Editing a nanobody against an ATP synthase subunit

The target is the ATP synthase F1 complex delta/epsilon subunit N-terminal domain-containing protein from Actinomycetaceae.

Target sequence: MALQVSIVSRQAELFRGEATHVAIPTVTGSLGILPGRQPLLAAMQAGTVDLTLVGGGTRSIDVDEGFASVDEDEVTIVVDRQIGDQSE

Starting nanobody, numbered sequentially along the chain: QVQLVESGGGLVQAGGSLRLSCAASGSGINIEIMGWYRQAPGKQRDFLAVISRSGLISYADSVKGRFTISRDNAKNTAYLQMNSLKVEDTAVYYCAAVDARSPTTLYWGQGTQVTVSS

Here is the predicted structure of the unmutated complex.
């Protein structure tokens, strides 16, 4: 099972792909998202979105504040801007 | 606690427009995110649109170009302008919100019926 992930900023699409896990930064801590989750709408603070990709690789994207919406394994993350990007 | 009250639903002919409103209330609330979902009979609840306090917006592909979300931060109220309505838009429309104090707790309204007739 996989999450269908889209991460966009005000200016650009930052990521589109499949992941087995997404971690988002919130003011109460990092929140993990797995396939099969009930609908979620969460406020994000500035921090790192961490992706575990299908196939075992990882990707980390540093972002400003935004939100995450999860519905039927579709994860949409919208942020003000990207601060950085790291891939493996 | 956050309470959400939807209004503006009703019967409309195909091609017509409706504007839904959702007012949030509660002691000391700071509504970071407001959104709209809908559920047709026998179907799962579907995401439509969401807006942050700072104006970040996302739409489901099925409604882009026809629906517009906006909000009035002073009134803690979100709006959904629905244009070019189709019979398949018939559903109960639900407001959802996230309060900044509890960023992963999703509050729901009771819903407002929208019926689009051909």
């Amino acid at each position: 099972m996989a999450l269908q992930v889209s991460i966009v900023s005000r200016q650009a699409e930052l990521f589109r792909g499949e992941a087995t896990h997404v971690a988002i930064p919130t003011v109460t801590g990092s929140l993990g998202i797995l396939p099969g989750r009930q609908p979620l709408l969460a406020a994000m603070q500035a921090g790192t979105v961490d992706l575990t990709l299908v196939g075992g690789g990882t990707r980390s994207i540093d972002v400003d504040e935004g939100f995450a919406s999860v519905d039927e394994d579709e994860v949409t993350i919208v942020v003000d801007r990207q601060i950085g990007d790291q891939s493996e | 606690q956050v309470q959400l009250v939807e209004s503006g639903g009703g019967l409309v002919q195909a091609g017509g427009s409706l504007r839904l409103s959702c007012a949030a209330s509660g002691s000391g609330i700071n509504i970071e995110i407001m959104g709209w979902y809908r559920q047709a009979p026998g179907k799962q609840r579907d995401f439509l649109a969401v807006i942050s306090r700072s104006g970040l917006i996302s739409y489901a592909d099925s409604v882009k170009g026809r629906f517009t979300i906006s909000r009035d931060n002073a009134k803690n109220t979100a709006y959904l302008q629905m244009n070019s309505l189709k019979v398949e838009d018939t559903a109960v429309y639900y407001c959802a919100a996230v309060d900044a104090r509890s960023p992963t707790t999703l509050y729901w309204g009771q819903g407002t019926q929208v019926t689009v007739s051909s």

All structures and outcomes here are computed predictions, and none comes from an experiment.

Q: The binder's P103, in CDR3, rests against target T26, V27, T28 and A43, and shares a backbone hydrogen bond with A43. Is P103I worth pursuing?

A: No, predicted binding is far worse. No reliable pose emerges, perhaps because the loop needs proline's rigid ring to hold its shape.

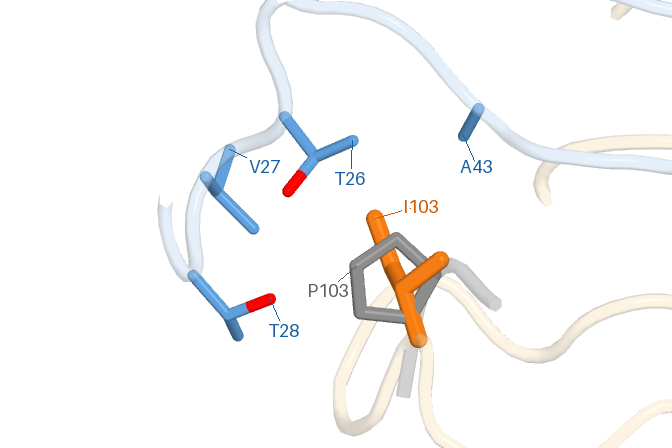
P103I is laid onto the earlier pose, with the old side chain gray, the new one orange, and target T26, V27, T28 and A43 blue. These views use one predicted model apiece and draw its polar contacts as dashes; the text counts only contacts that most of the models share.

Q: In CDR2, binder L56 lies against target R10, F67, V78, V79 and D80. Is L56I a gain or a loss?

A: A large predicted loss. The binder cannot be placed with confidence. Isoleucine matches leucine in size but branches nearer the backbone, so shape probably matters here.

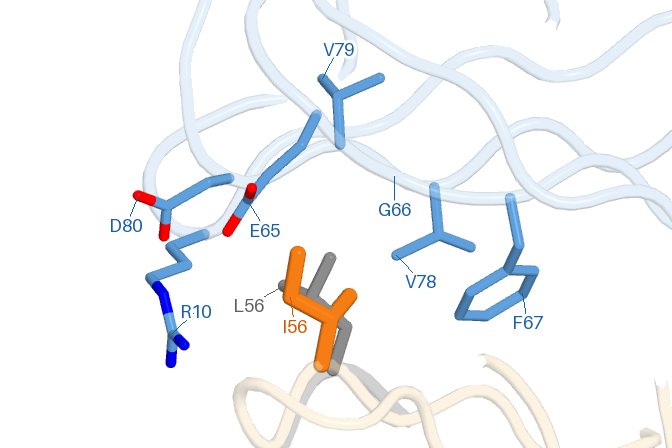
L56I is shown with target R10, F67, V78, V79 and D80.

Q: Also in CDR2, binder I57 grazes target F67 and V78, while binder S58 sits against F67. True or false: I57L with S58L strengthens binding.

A: True, predicted binding improves, and both edits enter the best design so far. Binder L57 stays peripheral, but L58 reaches target F67, T76 and V78, plausibly covering more nonpolar surface than serine can. Binder S52 also meets target F67, and binder S54 adds a hydrogen bond to target R10.

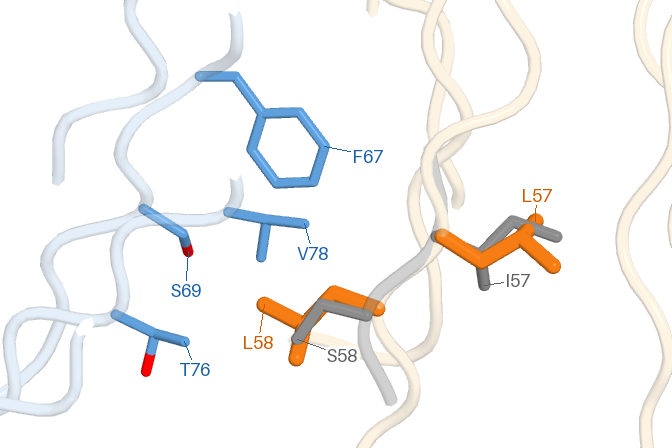
S58L and I57L are shown with target F67, S69, T76 and V78.

Q: Binder L57 skims target F67 and V78, and binder T104, in CDR3, skims target T26, L31, L40, L41 and A42. How does L57I with T104S affect recognition?

A: Predicted recognition looks essentially the same, and neither edit is kept. Both positions remain in light contact, though binder S54 loses its added bond to target R10. Undoing I57L at little apparent cost suggests that S58L drives the previous gain.

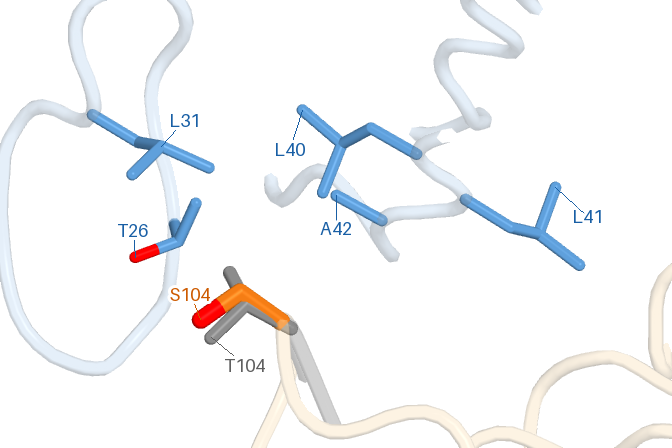
T104S is shown with target T26, L31, L40, L41 and A42.

Q: Binder E32, in CDR1, contacts target A43 and sits near the similarly charged target E65. Is E32R worth pursuing?

A: No, it is predicted to bind far worse. Reversing the charge looks attractive, yet R32 finds no stable partner and the pose shifts. Glutamate may help seat the binder despite its acidic neighbour.

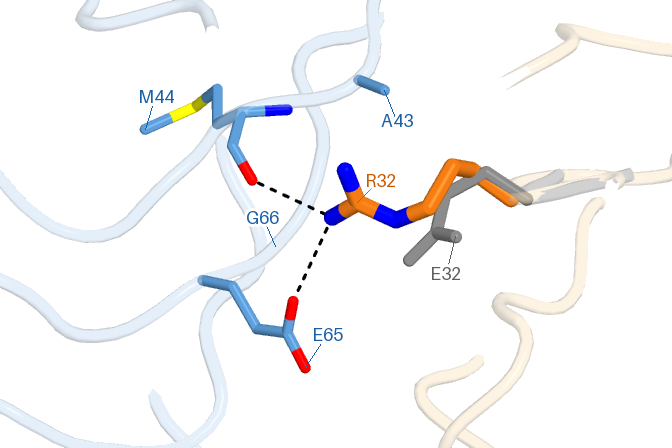
E32R is shown with target A43, M44, E65 and G66.

Q: Binder L56 nestles among target R10, F67 and V78 to D80, and binder L106, in CDR3, leans on target L41. Would you call L56Y with L106K a gain or a loss?

A: A large loss, by prediction. Y56 hydrogen-bonds to target D80 but leaves F67, and K106 hardly reaches target L41. Binder T104 gains contact with target L40, while binder S54 loses a bond to target R10. Poorer hydrophobic packing is a likely cause, and either edit could be responsible.

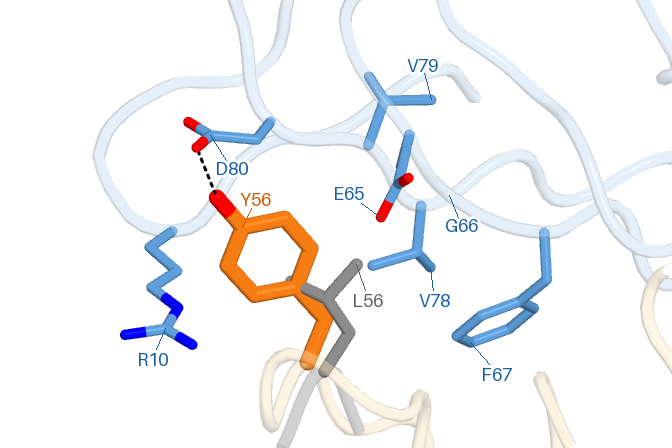
L56Y is shown with target R10, F67, V78, V79 and D80.

Q: Binder G55, in CDR2, brushes target R10, and binder P103 fits against target T26 to T28 and A43. True or false: G55L with P103L strengthens binding.

A: False; modelled binding gets much weaker. L55 still only brushes R10. L103 keeps target T26 and A43 but loses V27, T28 and the backbone hydrogen bond. Binder S54 also loses a bond to R10, and binder E32 is no longer near target E65. Given P103I, removing proline is the likelier cause.

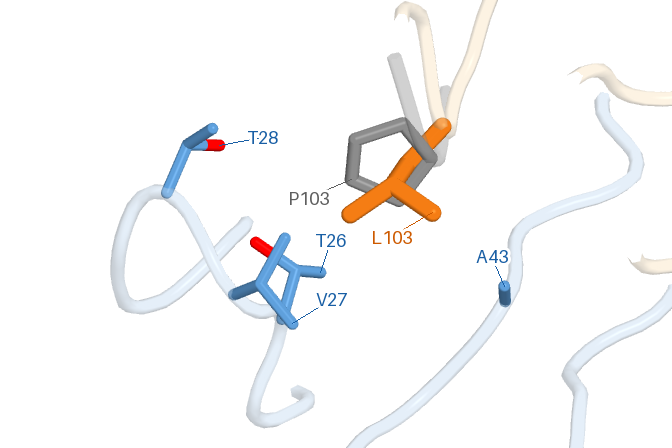
P103L is shown with target T26, V27, T28 and A43.

Q: Binder I33, in CDR1, presses on target L41, A43 and F67, and binder L58 on target F67, T76 and V78. What does I33R with L58Q do to recognition?

A: Predicted recognition suffers badly, with no dependable pose. Both edits bring polar groups to a largely nonpolar surface, where shedding water is probably costly, but this step cannot separate them.

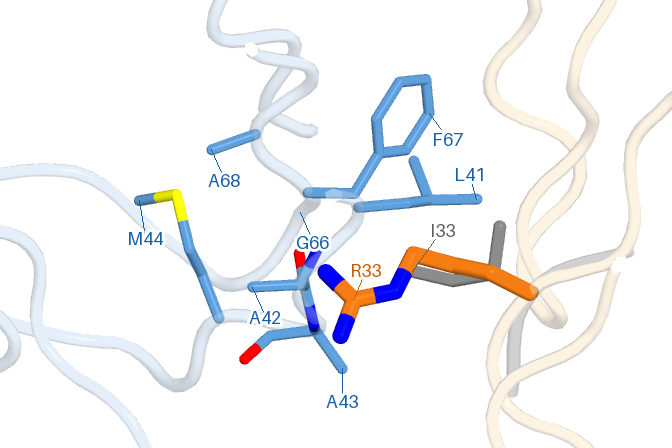
I33R is laid onto the earlier pose, beside target L41, A43 and F67.

Q: Binder L58 covers target F67, T76 and V78, while binder A100, in CDR3, just reaches target V27. Is L58E with A100S worth pursuing?

A: No, computed binding is far worse. No convincing pose is found. A charge beside target F67 seems more disruptive than a small serine at the rim, though neither is tested alone.

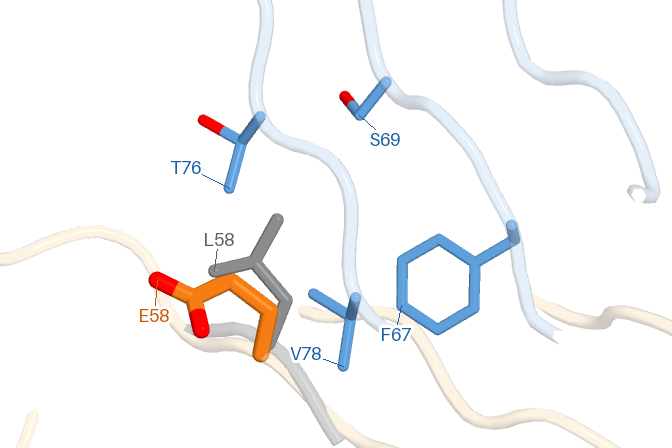
L58E is laid onto the earlier pose, beside target F67, S69, T76 and V78.

Q: Binder S54, in CDR2, hydrogen-bonds to target R10, and binder T104 lightly touches target T26, L31 and L40 to A42. Is S54N with T104D a gain or a loss?

A: Seemingly neither; the prediction is a wash, and the edits are set aside. N54 keeps only the backbone bond to R10, while D104 settles against target L31. The changes may be minor or may cancel.

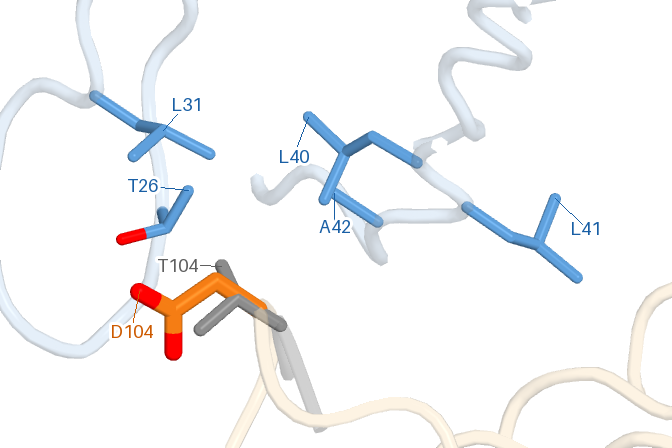
T104D is shown with target T26, L31, L40, L41 and A42.

Q: Binder I33 contacts target L41, A43 and F67, and binder A100 has only a glancing contact with target V27. True or false: I33L with A100R strengthens binding.

A: True, predicted binding improves, and both edits join the best design so far. L33 keeps the same partners and R100 forms a salt bridge with target E65, although binder S52 leaves target F67. The charge pair is a plausible reason, but leucine's fit may also contribute.

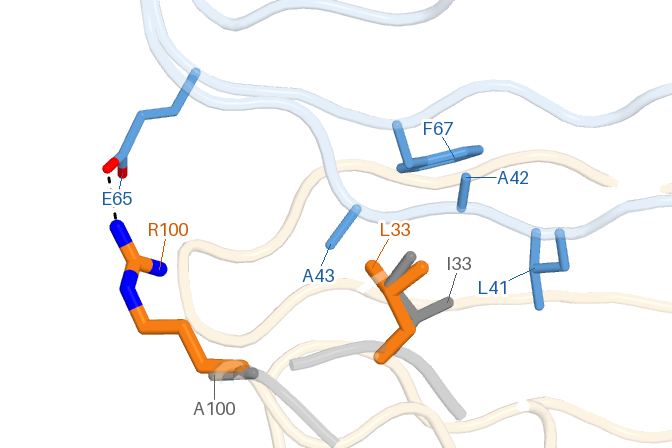
I33L and A100R are shown with target L41, A42, A43, E65 and F67.

Q: Binder L56 still touches target R10, F67 and V78 to D80. How does L56Y alone affect recognition?

A: Modelled recognition suffers greatly. Y56 hydrogen-bonds to target R10 and D80 but gives up F67, V78 and V79. Binder S54 loses its bonds to R10, while binder S52 regains F67. The new contacts apparently cannot replace leucine's close fit.

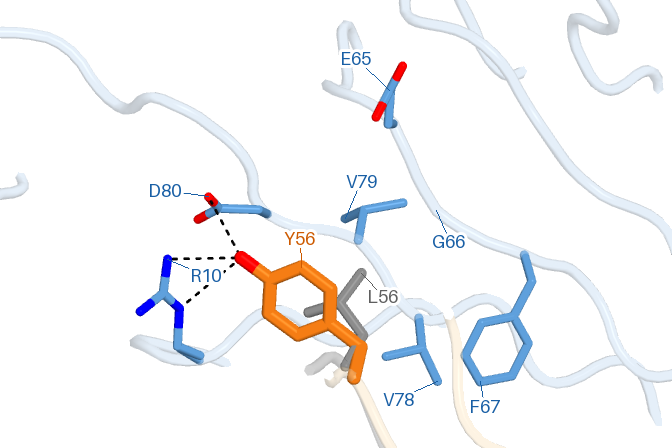
L56Y is shown with target R10, F67, V78, V79 and D80.

Q: Binder G55 makes only faint contact with target R10. Is G55Y worth pursuing?

A: Not for binding, which is predicted to be about the same, so glycine stays. Tyrosine touches R10 just as faintly, suggesting room for bulk but little to grip.

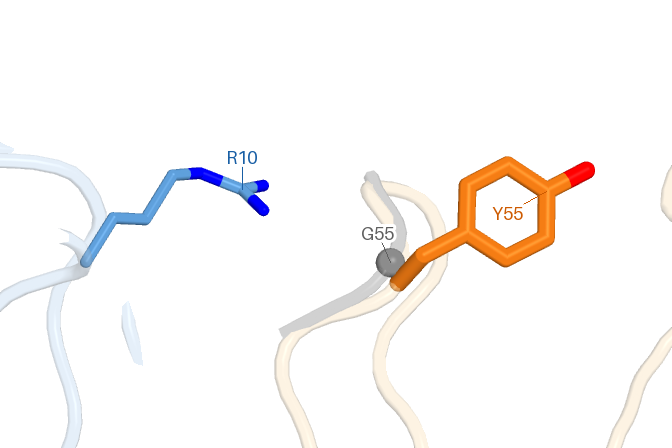
G55Y is shown with target R10.

Q: Binder L33 meets target L41, A43 and F67, and binder L58 now meets target F67 and T76. Is L33I with L58E a gain or a loss?

A: A large computed loss. Both positions keep their partners, so the contacts alone do not explain it. Isoleucine serves at 33 in earlier designs, whereas both L58E variants fare badly, which points to the cost of burying a charge.

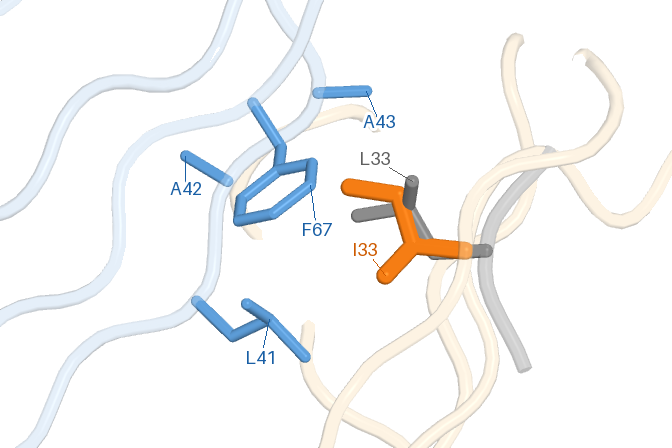
L33I is shown with target L41, A42, A43 and F67.

Q: Binder E32 rests on target A43. True or false: E32N strengthens binding.

A: False; predicted binding gets weaker. The binder takes a different pose, with N32 grazing target S69 and T76. Both replacements of E32 move the binder, supporting a role for glutamate in positioning it.

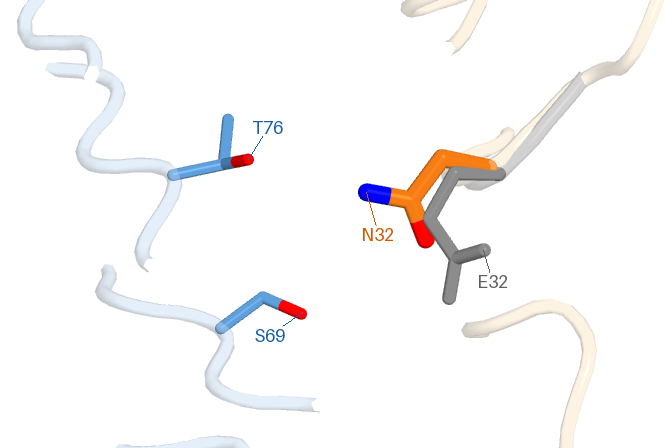
E32N is shown near target S69 and T76, with the old binder laid onto the new pose.

Q: Binder V98, in CDR3, sits against target L41. What does V98I do to recognition?

A: Predicted recognition improves, and the edit joins the best design so far. I98 still contacts L41 and gains no new partner, so its extra carbon may simply fill the space better.

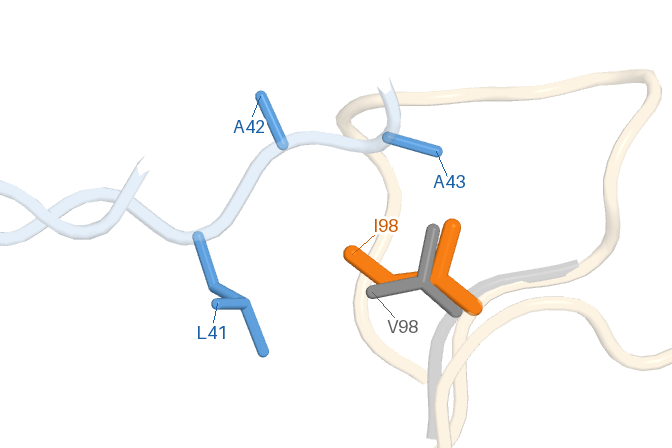
V98I is shown with target L41, A42 and A43.

Q: Binder L33 lies on target L41, A43 and F67. Is L33R worth pursuing?

A: No, binding is expected to be far worse. No trustworthy pose remains. Here arginine is the only edit, so this nonpolar patch probably cannot accommodate its charge and length.

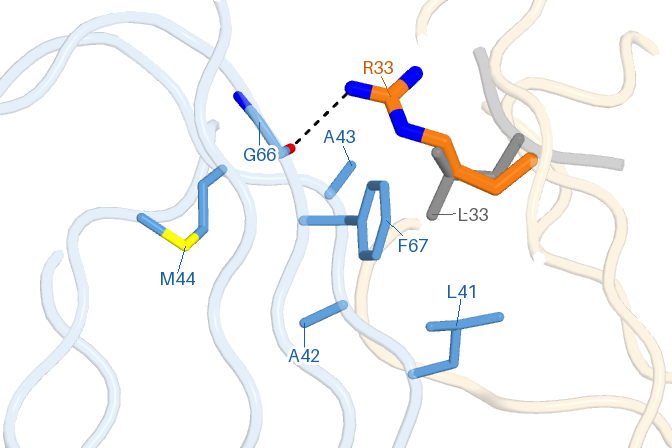
L33R is shown with target L41, A43, M44 and F67.

The best design overall carries I33L, I57L, S58L, V98I and A100R. It has a confidently modelled interface and is predicted to bind far better than the start.

Final sequence: QVQLVESGGGLVQAGGSLRLSCAASGSGINIELMGWYRQAPGKQRDFLAVISRSGLLLYADSVKGRFTISRDNAKNTAYLQMNSLKVEDTAVYYCAAIDRRSPTTLYWGQGTQVTVSS

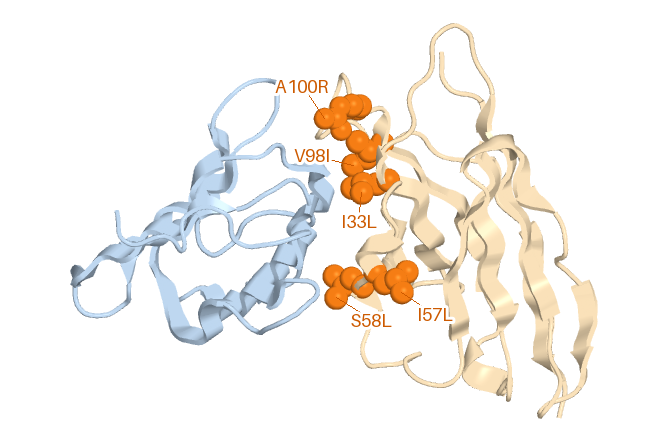
The final complex is shown with the target pale blue, the binder pale orange, and side chains that differ from the start as orange spheres.

The predictions favor a binder that covers the target's nonpolar strand surface, around L41, A43, F67 and V78, with well-fitted aliphatic side chains. Binder L33, V50, L56, L58, I98 and L106 supply these. Position 56 is especially selective, preferring leucine to both isoleucine and tyrosine.

Around that core, they favor binder P103 with its backbone bond to target A43, binder E32 against A43, and a backbone bond from binder position 54 to target R10. Binder R100, paired with target E65, probably helps too. Binder positions 54, 55, 57 and 104 appear more forgiving. The edits to avoid, by these predictions, are those that put charged or long polar side chains at binder 33 or 58, or replace its E32, L56 or P103.